# Nanobody substitutions against a Cytophagales thioesterase

The target is a thioesterase from Cytophagales: MTNGLEFFKQSIGKEAKDGSPSPFGRWLNGKLIEAEEGFIKVEYLVRPEFANPAGMIHGGAYAAIFDEVMGMTTFTLNQPEFFAAINLNIDFLRPSQVGETITIQSEVVRAGRTMAHVEAKIFGSEGKLRAKASSNLIKTAFPH

The starting nanobody, numbered sequentially along its chain, is: EVQLVESGGGLVQAGGSLRLSCVASGITIENIIMAWYRQPPGNERDWVATIFMVAAGYADSVKGRFTVSRDNAKNTLYLQMNSLEPEDTATYYCWDSSTNIWGQGTLVTVSS

Co-folded model of the target and the binder:
Amino acid sequence: MTNGLEFFKQSIGKEAKDGSPSPFGRWLNGKLIEAEEGFIKVEYLVRPEFANPAGMIHGGAYAAIFDEVMGMTTFTLNQPEFFAAINLNIDFLRPSQVGETITIQSEVVRAGRTMAHVEAKIFGSEGKLRAKASSNLIKTAFPH
Amino acid sequence: EVQLVESGGGLVQAGGSLRLSCVASGITIENIIMAWYRQPPGNERDWVATIFMVAAGYADSVKGRFTVSRDNAKNTLYLQMNSLEPEDTATYYCWDSSTNIWGQGTLVTVSS
């Protein structure tokens, strides 16, 4: 059984570099703000490494944040299986600048027998919607 | 009942090595997040390392010197500690994220 919710609850207020086993998650280095069954909220500093040449967040960095956080959200469900994403659909709505803190909210909309549907939104420091995403994840055995 | 039992601590000279073990019972550790923490004398517990599946993360103070691993057949978590320094002196605890259970700890003393 995977019990990610207890891990996340212990991690509230901490950045991923200070406890996450996920190498990609530590590199992105989000700060966990909220964790409940089927919901997480994470803040990210838009670092220079996330930027395009204009000093705005790269679309690929938005995608990396969505993929990491939406996958994490499935671990709050306390299910015995691993969830593997089969798609990620993103609307890029507004840019975010280097040095800005952005907030992602991610929610399991439906968890069925074989699949989960997750939706997420990224907001700027002023609270305006910057991007949104949806993803379908399939239950599978944990990779060996 | 879930139990975690740490062992392998002791007195070691600076520059030395120790391997800590944490034997788990009442749970299977293969697909859960496990961690090592340490509590230096008179201080709070500090995170040392976390393992999930094949991936691990380390505190900056131990990175490159400590390695967390597990043996799923023995249901045992390990911490290999190399190039030990006096600042590594602490009681070391393993932690099971699935039940939020801690072991009783094993004392490591590093003398200069």
């Amino acid at each position: 059984m995977t019990n990610g919710l207890e891990f996340f609850k212990q991690s509230i207020g901490k950045e991923a570099k200070d406890g996450s086993p996920s190498p990609f998650g530590r590199w992105l280095n989000g700060k966990l703000i909220e964790a409940e069954e089927g919901f997480i909220k994470v803040e990210y500093l838009v670092r220079p490494e996330f930027a395009n040449p204009a000093g705005m967040i790269h679309g690929g960095a938005y995608a990396a944040i969505f993929d990491e956080v939406m996958g994490m959200t499935t671990f709050t469900l306390n299910q015995p299986e691993f969830f593997a994403a089969i798609n990620l659909n993103i609307d890029f709505l507004r840019p975010s600048q280097v040095g800005e803190t952005i907030t992602i909210q991610s929610e399991v909309v439906r968890a069925g027998r074989t699949m989960a549907h997750v939706e997420a939104k990224i907001f700027g420091s002023e609270g305006k919607l910057r991007a949104k995403a949806s993803s379908n994840l399939i239950k599978t055995a944990f990779p060996h | 009942e879930v139990q975690l039992v740490e062992s392998g601590g002791g007195l070691v000279q600076a520059g030395g090595s120790l391997r800590l073990s944490c034997v788990a019972s009442g749970i299977t550790i293969e697909n859960i997040i496990m961690a090592w923490y340490r509590q230096p004398p008179g201080n709070e517990r500090d995170w040392v390392a976390t393992i999930f599946m094949v991936a691990a993360g380390y505190a900056d103070s131990v990175k490159g010197r400590f390695t967390v691993s597990r043996d799923n057949a023995k249901n045992t978590l390990y911490l290999q500690m190399n190039s030990l320094e006096p600042e590594d002196t602490a009681t070391y605890y393993c932690w099971d994220s699935s039940t939020n259970i801690w072991g009783q700890g094993t004392l490591v003393t590093v003398s200069s």

Every structure and change in binding we discuss is a computed prediction, not a measurement.

## 1. A56V and G57P

Consider A56V with G57P, which is predicted to worsen binding greatly. In the binder's CDR2, the A56 backbone hydrogen-bonds to target R26, while G57 grazes target S20, P21 and R26. The variant cannot be placed reliably on the target. Proline may restrict a backbone that needs glycine's freedom, but we cannot separate the two substitutions. The starting design remains the incumbent.

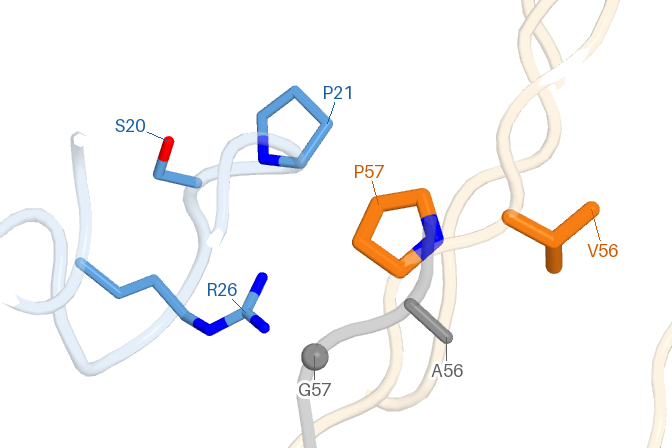
G57P and A56V near target S20, P21 and R26, with old side chains gray, new ones orange and target residues blue. Here and below, any dashes link polar atoms that lie close in one sampled model; the text follows the consensus of the predictions, so the two can differ.

## 2. S97P

After S97P, the predicted affinity is higher. This CDR3 serine only brushes target N3, E6 and F7, whereas proline sits against F7, on a target helix. Its nonpolar ring plausibly suits that aromatic surface and may also steady the loop. We carry S97P forward.

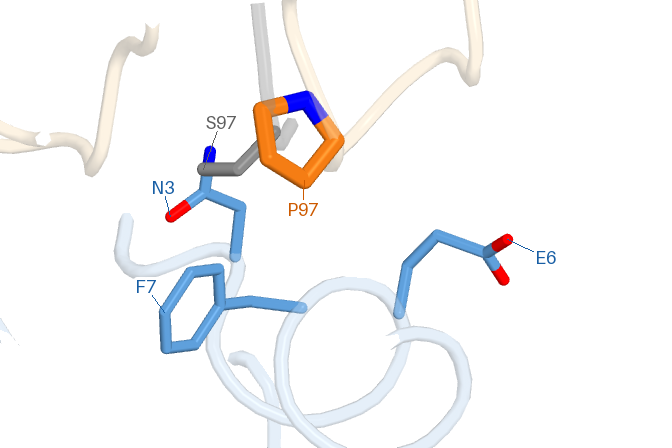
S97P beside target N3, E6 and F7.

## 3. G57Y and P97N

Now we look at G57Y with P97N, and the predicted call is sharply reduced binding. No dependable pose emerges. A bulky ring replaces glycine near target S20 and P21, and a polar amide replaces the proline against target F7. Either could be responsible, and the incumbent stays.

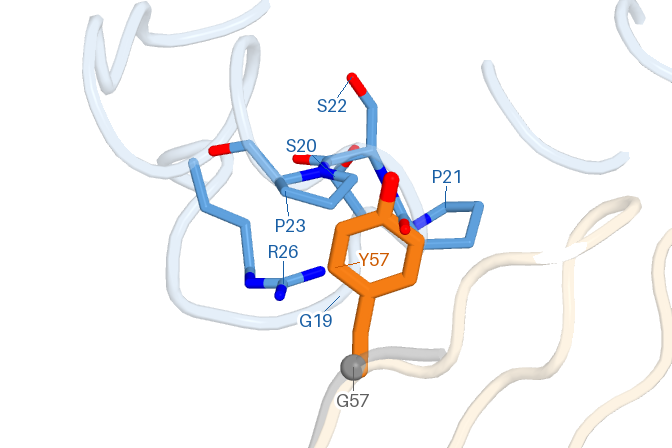
G57Y, laid onto the earlier design's pose, near target S20, P21, P23 and R26.

## 4. A55H and P97A

A55H with P97A makes predicted binding much weaker. In the incumbent, CDR2's small A55 rests against target P23, and P97 against target F7. Histidine might crowd the first site and alanine underfill the second, but the variant gives us no trustworthy pose to check. We keep neither.

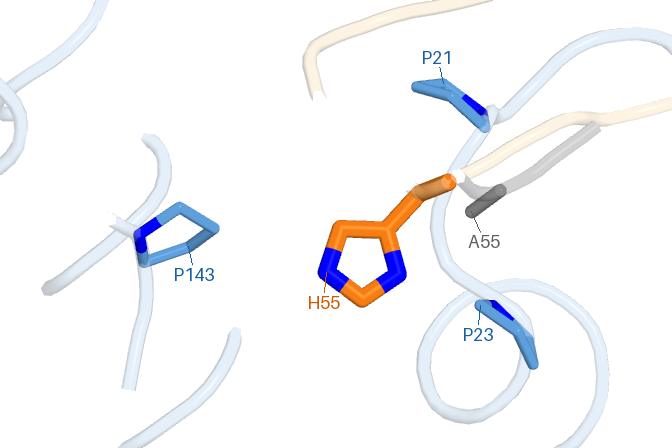
A55H near target P21, P23 and P143.

## 5. G57N

Set G57N against the incumbent, and the predicted advantage goes to the incumbent. Where glycine makes only glancing contact, asparagine hydrogen-bonds to the backbone of target K17 and S20 and leans on S20 and R26. These added contacts do not explain the loss. Perhaps accommodating a side chain here costs more than its bonds repay.

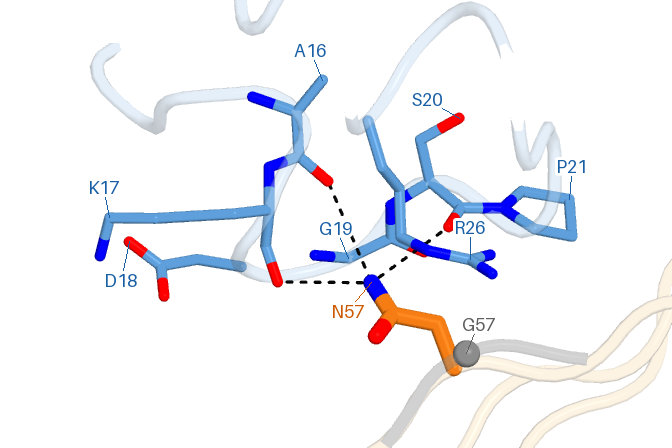
G57N among target K17, S20, P21 and R26.

## 6. F52H

Consider F52H, which is expected to worsen binding. In CDR2, F52 lies against target P21, F75 and F142. Histidine retains only P21, and binder N31 also loses its contact with F142. A smaller, more polar ring seems a poor match for this hydrophobic cluster, so F52 stays.

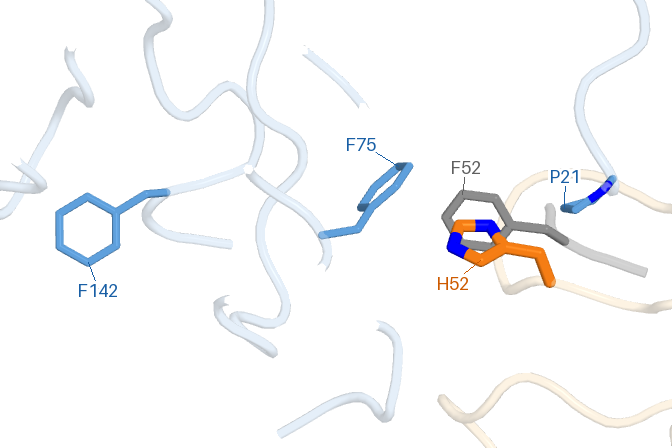
F52H with target P21, F75 and F142.

## 7. G57Y

After G57Y alone, the modelled affinity is far lower. Glycine's light contact with target S20, P21 and R26 gives way to a complex with no reliable arrangement. Tyrosine is thus enough to cause a loss like that of variant 3, even with P97 intact. We infer that there is little room here, and keep glycine.

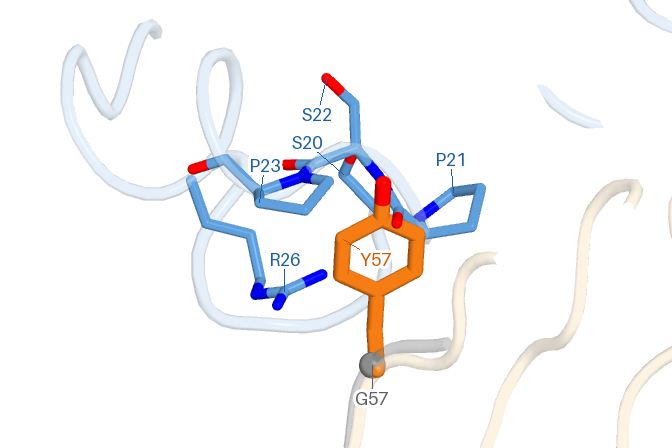
G57Y, laid onto the earlier design's pose, beside target S20, P21, S22, P23 and R26.

## 8. I32D and P97S

Next comes I32D with P97S, and the prediction is essentially unchanged binding. In CDR1, I32 skims target M1, and aspartate skims M1 and T2. Serine gives up proline's close fit against target F7, while binder W95 gains contact with target E6. Since proline helped in variant 2, something may be compensating for its removal, though we cannot say what. The incumbent stands.

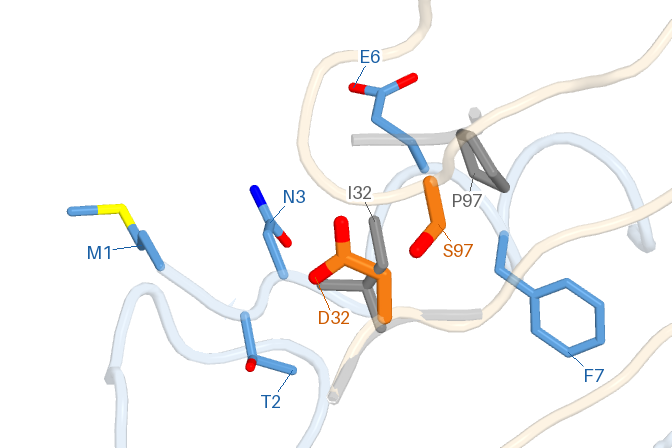
P97S and I32D near target M1, T2, N3, E6 and F7.

## 9. S98K and N100L

S98K with N100L makes computed binding stronger. Both lie in CDR3. Serine hardly reaches target N3, but lysine lies along N3 and E6, where its positive charge may complement the glutamate. Asparagine grazes target E6 and Q10, and leucine grazes only Q10.

Elsewhere, binder I32 settles against target T2, and the backbone hydrogen bond to target R26 passes from binder A56 to Y58. Lysine offers the more visible explanation, but neither substitution is tested alone. Both enter the incumbent.

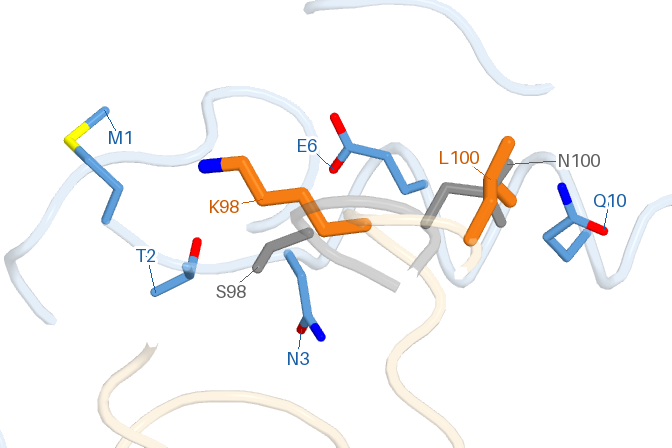
S98K and N100L near target T2, N3, E6 and Q10.

## 10. F52L

Compare F52L with the incumbent, and the prediction favors the incumbent by a wide margin. Leucine keeps target P21 and F75 but exchanges F142 for M1. Binder I33 and M53 also meet M1, and binder N31 forms a backbone-to-backbone hydrogen bond with target T2. Meanwhile the I32 contact with T2 and the Y58 bond to R26 disappear.

As with histidine, position 52 loses F142, which suggests that being hydrophobic is not enough without phenylalanine's reach.

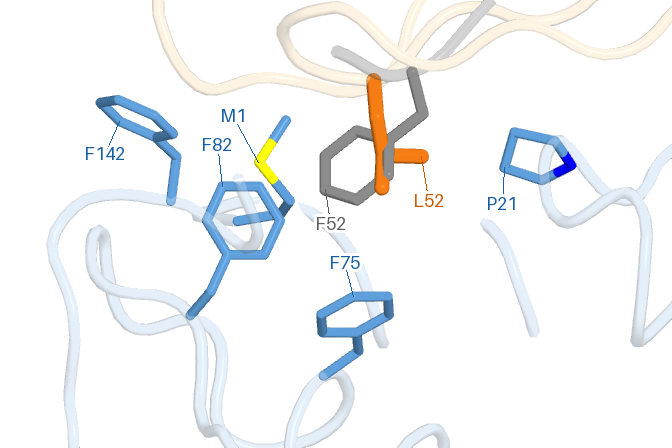
F52L among target M1, P21, F75, F82 and F142.

## 11. A56G

Consider A56G, which is predicted to weaken binding severely. Alanine and glycine both make only slight contact with target P21, so the contacts do not account for this. One possibility is that a second glycine beside G57 leaves CDR2 too flexible. We keep alanine.

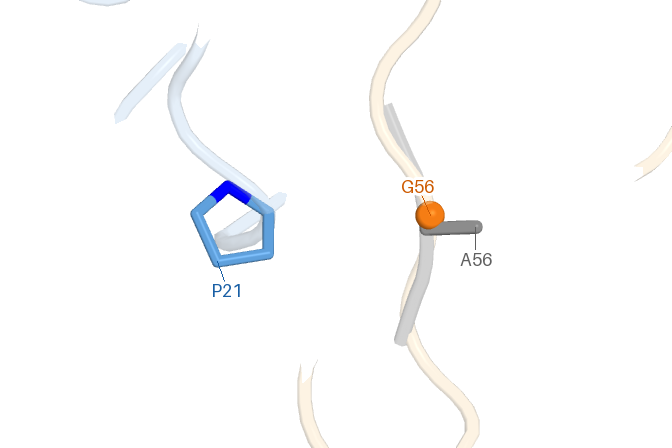
A56G beside target P21.

## 12. T50A

After T50A, the expected affinity is much lower. This CDR2 threonine nestles against target F7 and P21 and hydrogen-bonds to the backbone of target G19. With alanine, the pose becomes uncertain. Threonine offers both a hydroxyl and a nonpolar methyl, and the site probably uses both, so it stays.

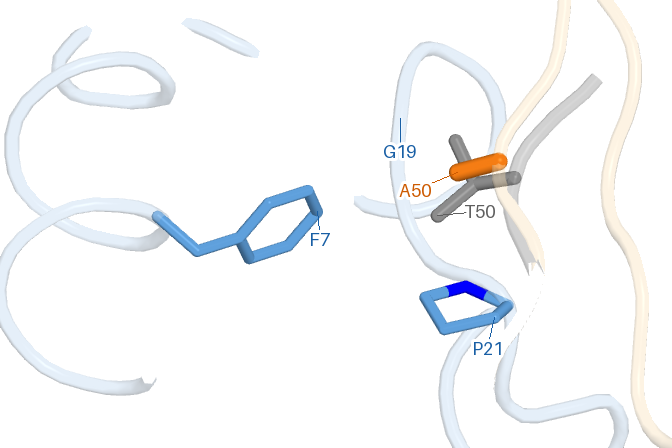
T50A with target F7, G19 and P21.

## 13. I32L and A56I

We turn to I32L with A56I, and the predicted call is enhanced binding. Leucine lies against target T2 and N3, just as isoleucine does. Position 56 goes from brushing target P21 to making the backbone hydrogen bond with target R26, which binder Y58 gives up.

Because that bond uses the backbone, the larger, branched side chain may help by shaping the loop. We cannot divide the credit, and both substitutions carry forward.

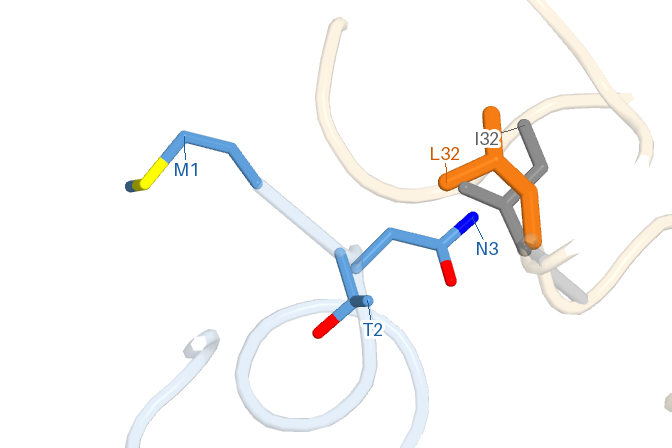
I32L beside target M1, T2 and N3.

## 14. G57K and K98R

G57K with K98R makes predicted binding far weaker, and leaves no credible pose. In the incumbent, K98 hydrogen-bonds to the backbone of target T2 and lies along N3 and E6. Arginine preserves the charge but changes the shape. Lysine at 57 adds a long side chain near target S20, P21 and R26. Earlier results make position 57 the likelier culprit, without clearing arginine. We keep neither.

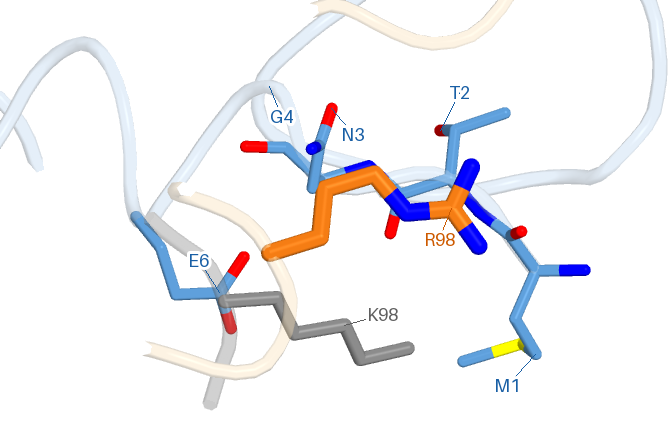
K98R, laid onto the earlier design's pose, near target T2, N3 and E6.

## 15. F52L

Put F52L against the current incumbent, and the incumbent has the predicted advantage. Leucine again touches target P21 and F75 but misses F142. The penalty is milder than in variant 10, yet it supports the same inference: phenylalanine spans this cluster better.

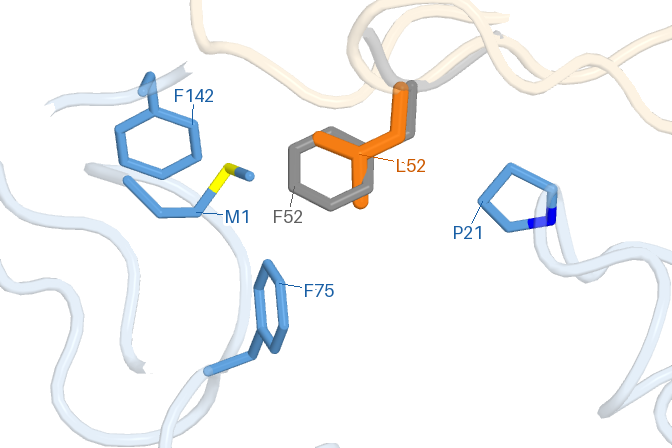
F52L near target M1, P21, F75 and F142.

## 16. I51Y and L100R

Consider I51Y with L100R, which is computed to worsen binding. In CDR2, I51 just reaches target P21, and in CDR3, L100 now rests against target Q10. Neither replacement holds a consistent contact with the target. Losing the Q10 contact may matter, as may tyrosine's bulk within the binder, and the pair leaves this unresolved. The incumbent stays.

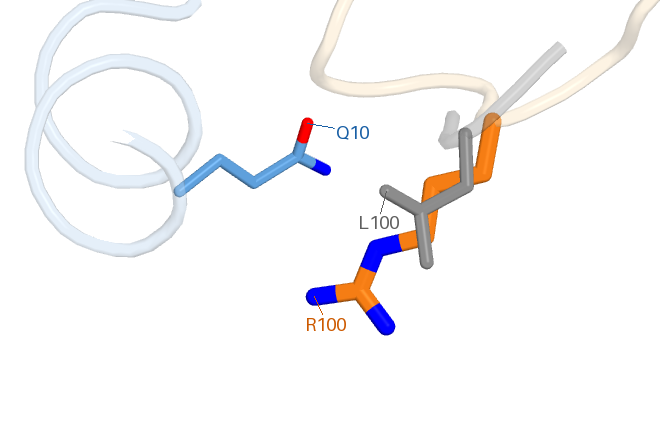
L100R near target Q10.

## What this target wants

The best design overall is variant 13, carrying I32L, A56I, S97P, S98K and N100L. Its modelled interface is confident, and it is predicted to bind far better than the start.

Its sequence is: EVQLVESGGGLVQAGGSLRLSCVASGITIENLIMAWYRQPPGNERDWVATIFMVAIGYADSVKGRFTVSRDNAKNTLYLQMNSLEPEDTATYYCWDPKTLIWGQGTLVTVSS

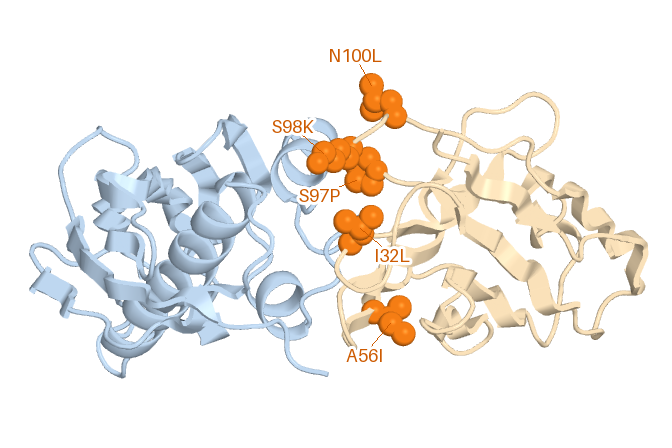
The final complex, with the target pale blue, the binder pale orange and side chains that differ from the start as orange spheres.

The predictions favor a CDR2 with phenylalanine at 52, spanning target P21, F75 and F142, and threonine at 50, touching F7 and P21 while bonding to the G19 backbone. They also favor glycine at 57, since every variant replacing it does worse. Binder N31, I33, W47 and M53 contribute contacts too, but their alternatives are untested.

At the target's N-terminal end, the predictions favor proline at binder position 97 against F7. They also support two pairs: lysine at 98 beside N3 and E6 with leucine at 100 on Q10, and leucine at 32 against T2 and N3 with isoleucine at 56, whose backbone bonds to R26.

They argue against a side chain at 57, histidine or leucine at 52, alanine at 50 and glycine at 56. And as G57N shows, extra hydrogen bonds need not mean stronger predicted binding.